The starting design was an antibody Fv modelled against an acyl carrier protein from Alphaproteobacteria.

Target sequence: MDKASVTQELTEIFEDVMDLDEVTLEDGTTANDIEEWDSLSHVRLIIAIERHYGIKFSNAEIESLKQFGDIVALVLTKAA

Starting design: VH: QVQLLESGGGLVQPGRSLRLSCAASGFTLSKSAMHWVRQPPGKGLEWVSGSSRSGRNIVYADSVKGRFTISRDSAKNSLHLQMNSLRVEDTALYYCAKYVIKIDANGQRKNYFDIWGQGTMVTVSS VL: AIRMTQSPSSLSASVGDRVTITCRASQSVGTILNWYQQKPGKAPNLLIYAASILQSGVPSRFSGSGSGTDFTLTISSLQPEDFATYYCQQGYRTPLTFGGGTKVEIK

The prefixes H: and L: denote the heavy and light chains, each numbered sequentially, and unprefixed residues belong to the target. All structures were computed, and every effect on binding reflects a prediction model's assessment of the interface, not a measurement.

The heavy chain held an acidic patch of the target. In CDR-H2, H:Ser52, H:Ser54 and H:Arg56 surrounded loop residue Asp19, while H:Arg53 formed salt bridges with Asp16 and Asp21. CDR-H3 ran along Asp21 and the strand from Glu22 to Thr24, making backbone hydrogen bonds through H:Ile101 and H:Ile103, which both rested on Leu20. H:Lys102 paired with Glu22, and H:Arg109 with Glu36.

## Step 1: H:D104Y

The replacement H:D104Y in CDR-H3 was predicted to weaken binding. Aspartate and tyrosine both only grazed Thr24, so the contacts did not explain the result. A large ring may have been awkward at this edge of the interface.

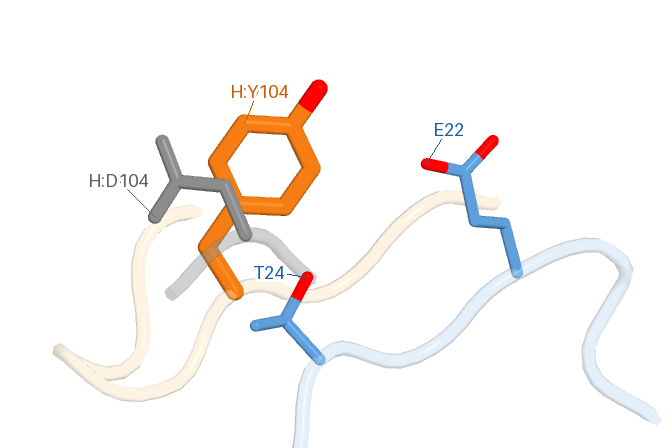
H:D104Y near Glu22 and Thr24, with the old side chain gray, the new one orange and target residues blue. Here and below, any dashes link polar atoms that lie close in one sampled model; some don't hold up in repeat predictions, and the text doesn't count them.

## Step 2: H:R56Q

With H:R56Q in CDR-H2, the modelled interface deteriorated. Arginine had formed a salt bridge with Asp19 and a hydrogen bond to the Val17 backbone, whereas glutamine merely brushed Asp19. Those bonds apparently outweighed any repulsion from nearby Arg44.

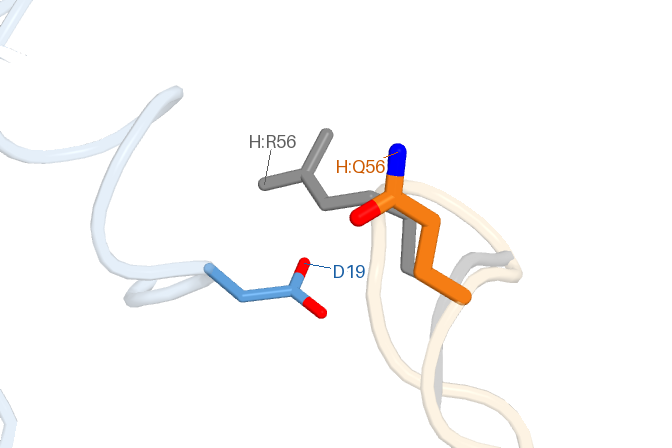
H:R56Q beside Asp19, with the old binder laid onto the new pose.

## Step 3: H:R109W

H:R109W in CDR-H3 was predicted to diminish binding sharply. Arginine had paired with Glu36, but the tryptophan variant could not be placed reliably on the target. A bulky, neutral ring was probably a poor match for this acidic loop.

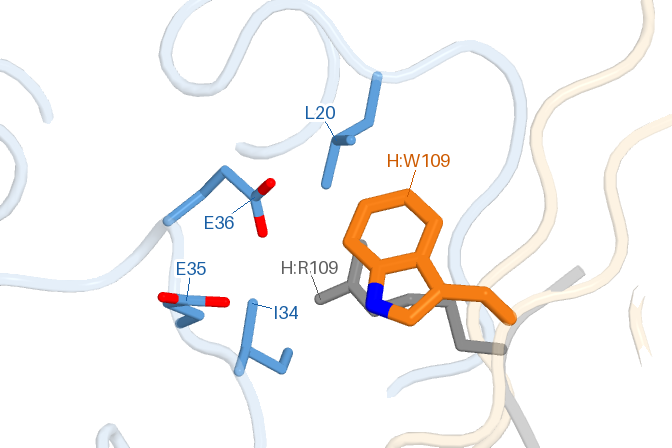
H:R109W with Leu20, Ile34, Glu35 and Glu36.

## Step 4: H:S52F

The modelled interaction got weaker with H:S52F in CDR-H2. Phenylalanine still lay against Asp19 but lacked serine's hydrogen bond to it. H:Arg53 gained a bond to the Asp21 backbone, yet lost its Asp21 salt bridge and Asp19 packing, and H:Arg56 lost its Asp19 salt bridge. The ring seemed to crowd its neighbours.

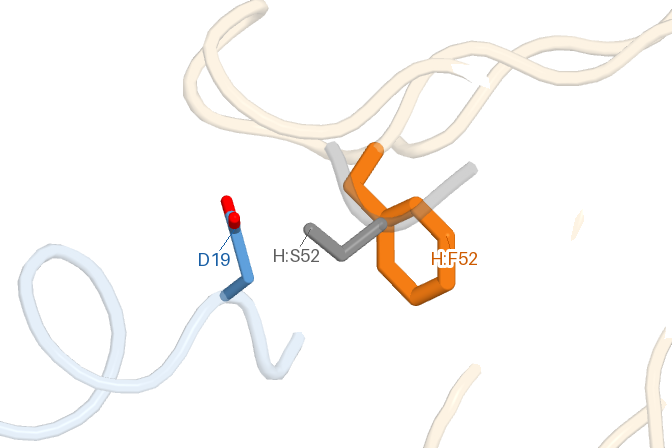
H:S52F beside Asp19.

## Step 5: H:V100I

H:V100I in CDR-H3 was predicted to boost binding, and the variant became the running best. Both side chains made only glancing contact with Asp21, leaving no clear explanation. The extra methyl group may have filled space or steadied the loop.

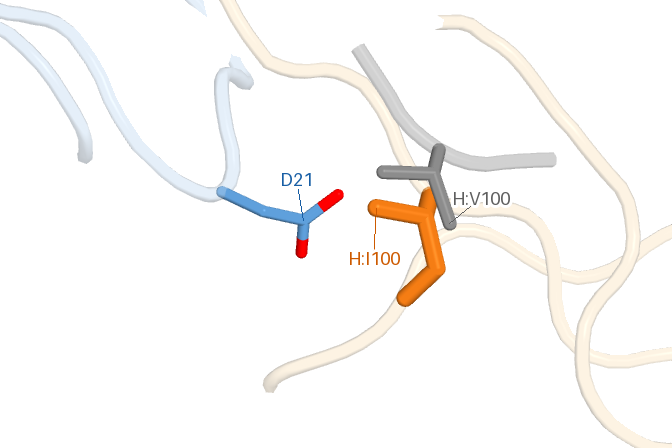
H:V100I beside Asp21.

## Step 6: H:R56L

H:R56L was predicted to be harmful. Leucine gave up arginine's bonds to Asp19 and the Val17 backbone and found no lasting contact of its own. Together with the glutamine result, this suggested that the position needed reach and positive charge.

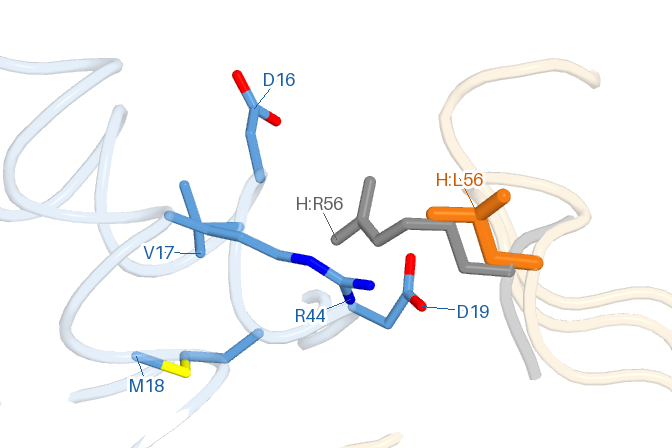
H:R56L with Asp16, Val17, Met18, Asp19 and Arg44.

## Step 7: H:K102R

The modelled interface deteriorated after H:K102R in CDR-H3. Arginine kept lysine's packing and salt bridge with Glu22. Elsewhere, H:Ala105 came to rest on Glu26 and H:Arg53 lost its salt bridge with Asp21. These shifts gave no firm explanation, but conserving the charge was evidently not enough.

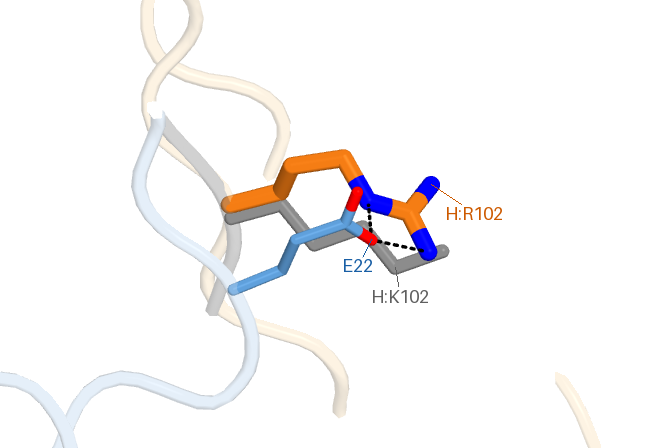
H:K102R beside Glu22.

## Step 8: H:S32K

H:S32K in CDR-H1 was predicted to weaken binding. Serine had scarcely reached Asp21, and lysine formed a salt bridge with it, so the contacts alone did not account for the loss. Burying a long, charged side chain may have cost more than the pairing returned.

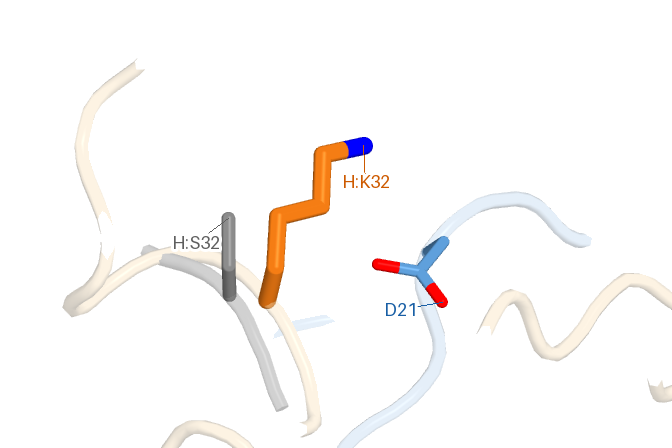
H:S32K beside Asp21.

## Step 9: H:R109K

H:R109K made the modelled interaction weaker. Lysine paired with Glu35 as well as arginine's partner Glu36, and no contact loss explained the outcome. Since tryptophan had also fared poorly, the site may have favored arginine's combination of charge and a flat, hydrogen-bonding tip.

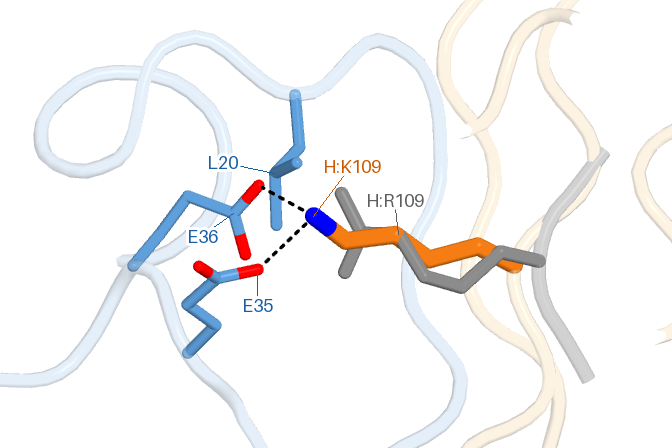
H:R109K with Leu20, Glu35 and Glu36.

## Step 10: H:I103N

H:I103N in CDR-H3 was predicted to be very harmful. Asparagine kept the backbone bonds with Glu22 and Thr24 and added a hydrogen bond to the Asp33 backbone, but isoleucine's packing against Leu20 and Val23 disappeared, as did the salt bridge between H:Arg53 and Asp21. A polar amide probably could not substitute for a close hydrophobic fit.

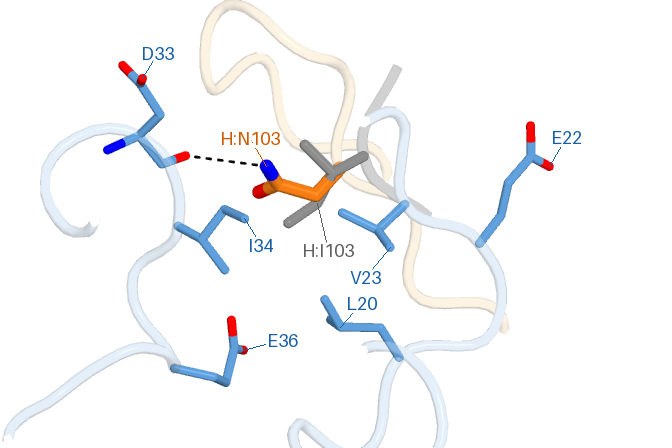
H:I103N with Leu20, Glu22, Val23, Asp33, Ile34 and Glu36.

## Step 11: H:S52R

H:S52R was predicted to diminish binding. Arginine lay against Asp19 and reached Glu36 for a salt bridge, but serine's hydrogen bond to Asp19 was gone. As with phenylalanine, H:Arg53 and H:Arg56 lost contacts with Asp19, and H:Arg53 its pairing with Asp21. Bulk here appeared disruptive even when the charge was complementary.

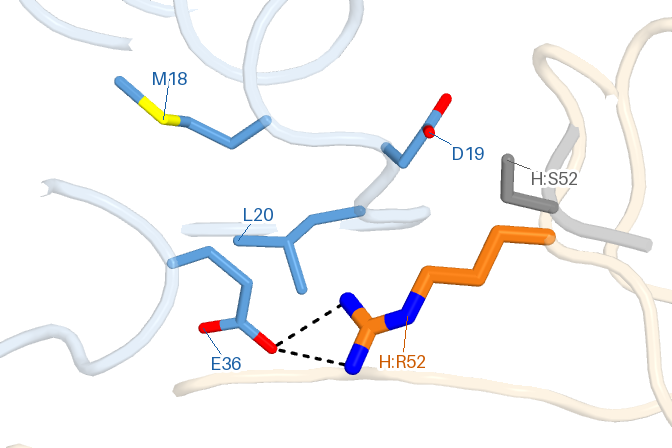
H:S52R with Met18, Asp19, Leu20 and Glu36.

## Step 12: H:I101V

The modelled interaction got weaker with H:I101V in CDR-H3. Valine preserved the packing on Leu20 and the backbone bonds to Asp21 and Glu22, although H:Arg53 lost its Asp21 salt bridge. The shorter side chain may have covered Leu20 less fully.

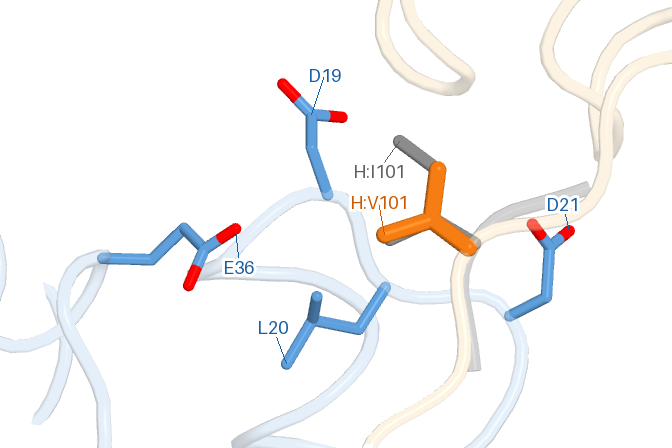
H:I101V with Asp19, Leu20, Asp21 and Glu36.

## Step 13: H:S54R

With H:S54R in CDR-H2, the modelled interface deteriorated markedly. Arginine kept the backbone bond to Asp19, leaned on that residue and paired with Asp16, but serine's side-chain hydrogen bond was lost. H:Ala105 gained contact with Glu26, while H:Arg53 lost its Asp21 salt bridge. The small hydroxyl was apparently worth more than a new charge pair.

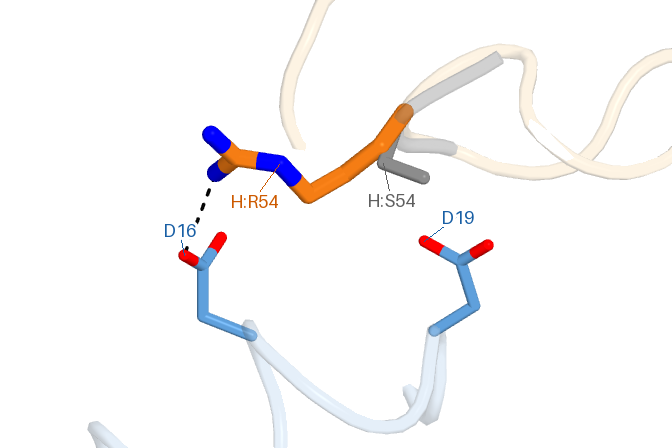
H:S54R beside Asp16 and Asp19.

## Step 14: H:S54L

H:S54L was predicted to weaken binding greatly. Leucine rested against Asp16 and Asp19 and kept the backbone bond, but had no hydroxyl to offer. H:Arg53 and H:Arg56 gained backbone-mediated bonds while losing their respective salt bridges to Asp21 and Asp19. Both variants here pointed to a need for a small hydrogen-bond donor beside Asp19.

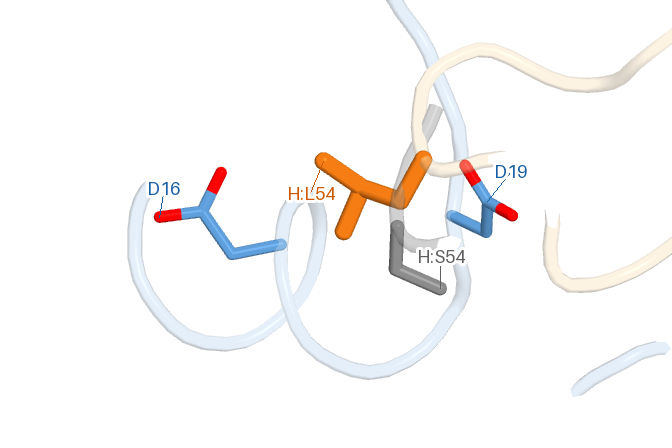
H:S54L beside Asp16 and Asp19.

## Step 15: H:G107L

The modelled interface improved with H:G107L in CDR-H3, which was carried into the running best. Glycine had made no consistent contact, whereas leucine settled against Asp33, probably extending the buried surface. The salt bridge between H:Arg53 and Asp21 vanished here too, so its loss alone was unlikely to explain the earlier setbacks.

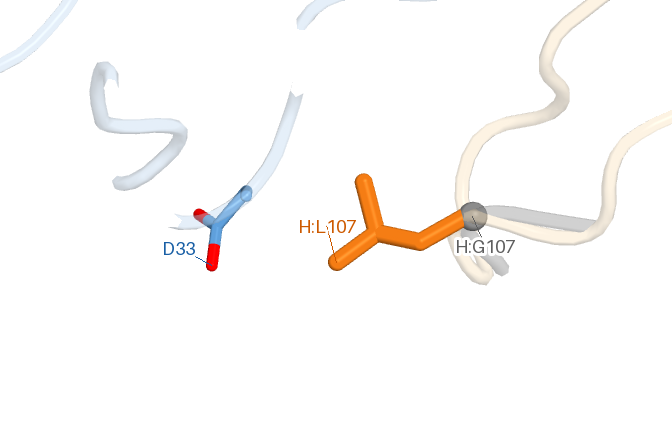
H:G107L beside Asp33.

## Step 16: H:D104T

H:D104T was predicted to strengthen binding and joined the running best. Threonine skimmed Glu22 as well as Thr24, while H:Ile103 lost its packing on Val23 and H:Ala105 its packing on Thr24, so the contacts did not explain the gain. Removing negative charge near an acidic surface may have helped, though the tyrosine result suggested that size or shape also mattered.

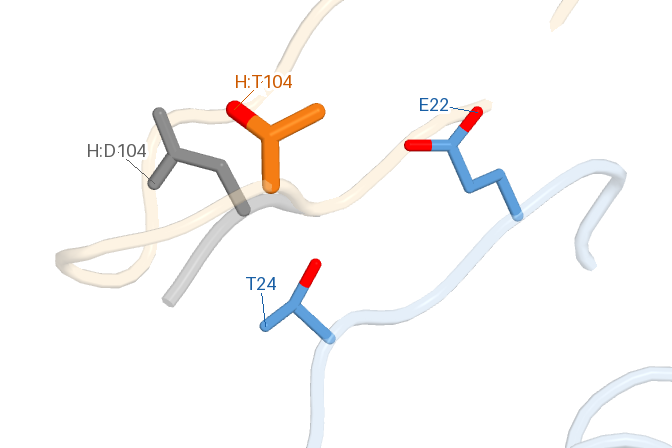
H:D104T near Glu22 and Thr24.

## Step 17: H:I103M

The modelled interaction got much weaker with H:I103M. Isoleucine had been lying against Leu20 and Ile34, whereas methionine touched Val23 and Ile34 and kept the backbone bonds. Like asparagine, it lost Leu20, suggesting that isoleucine's branched shape mattered along with its hydrophobicity.

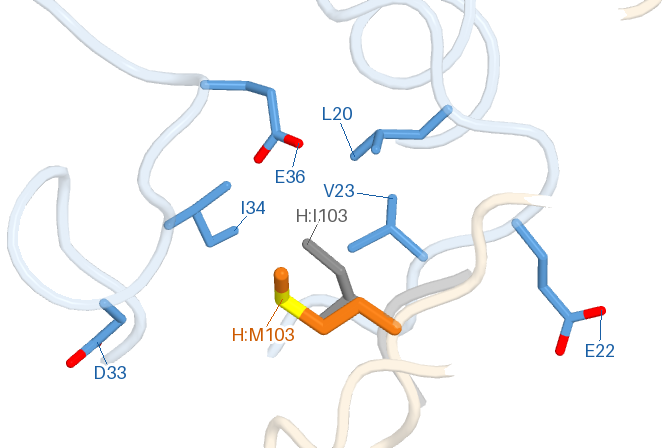
H:I103M with Leu20, Glu22, Val23, Asp33, Ile34 and Glu36.

## Step 18: H:I100H

H:I100H was predicted to be strongly harmful. Isoleucine by now rested on Asp21, and histidine kept that contact while adding a hydrogen bond to Glu22. H:Arg53 regained its Asp21 salt bridge, H:Ile101 regained its backbone bond with Glu22, and H:Ile103 shifted from Ile34 to Val23. These changes did not explain so large a loss, but a polar ring may have fitted poorly where aliphatic side chains had served.

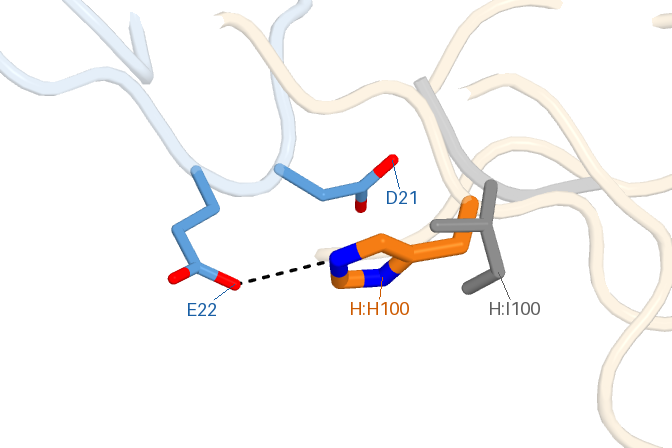
H:I100H beside Asp21 and Glu22.

## The final design

The best design overall combined H:V100I, H:G107L and H:D104T, all in CDR-H3. Its interface was modelled with confidence, and it was predicted to bind far more strongly than the starting design.

Final design: VH: QVQLLESGGGLVQPGRSLRLSCAASGFTLSKSAMHWVRQPPGKGLEWVSGSSRSGRNIVYADSVKGRFTISRDSAKNSLHLQMNSLRVEDTALYYCAKYIIKITANLQRKNYFDIWGQGTMVTVSS VL: AIRMTQSPSSLSASVGDRVTITCRASQSVGTILNWYQQKPGKAPNLLIYAASILQSGVPSRFSGSGSGTDFTLTISSLQPEDFATYYCQQGYRTPLTFGGGTKVEIK

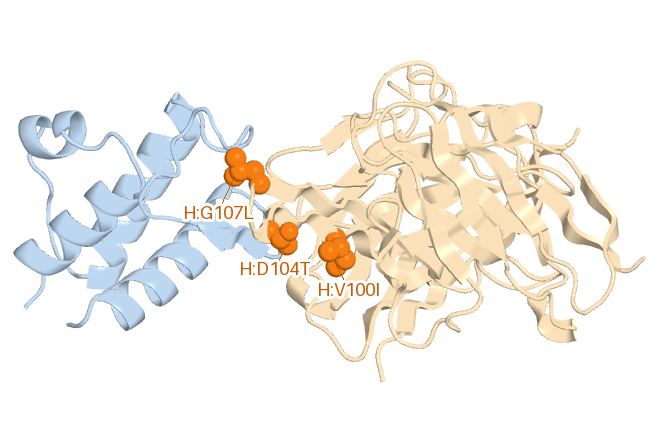
The whole final complex, with the target pale blue, the binder pale orange and side chains that differ from the start as orange spheres.

## What the target wanted

Around Asp19, the predictions favored small hydroxyl side chains at H:Ser52 and H:Ser54, backed by the long, charged H:Arg56. H:Arg53, which was never replaced, kept its hold on Asp16 and Leu20. Along the target's strand, they favored backbone pairing supported by branched hydrophobic residues, with H:Ile100 beside Asp21, H:Ile101 on Leu20, and H:Ile103 on Leu20 and Ile34. Lysine was preferred at H:102 for Glu22, and arginine at H:109 for Glu36. The room for improvement lay at the margins, with a compact, neutral H:Thr104 and with H:Leu107 against Asp33.

The predictions argued against enlarging the serines around Asp19, loosening the cover over Leu20, introducing rings at the positions tried, and treating lysine and arginine as interchangeable. Although the target was acidic, they also disfavored extra positive charge at H:32, H:52 and H:54, where each new salt bridge came with a weaker modelled interaction.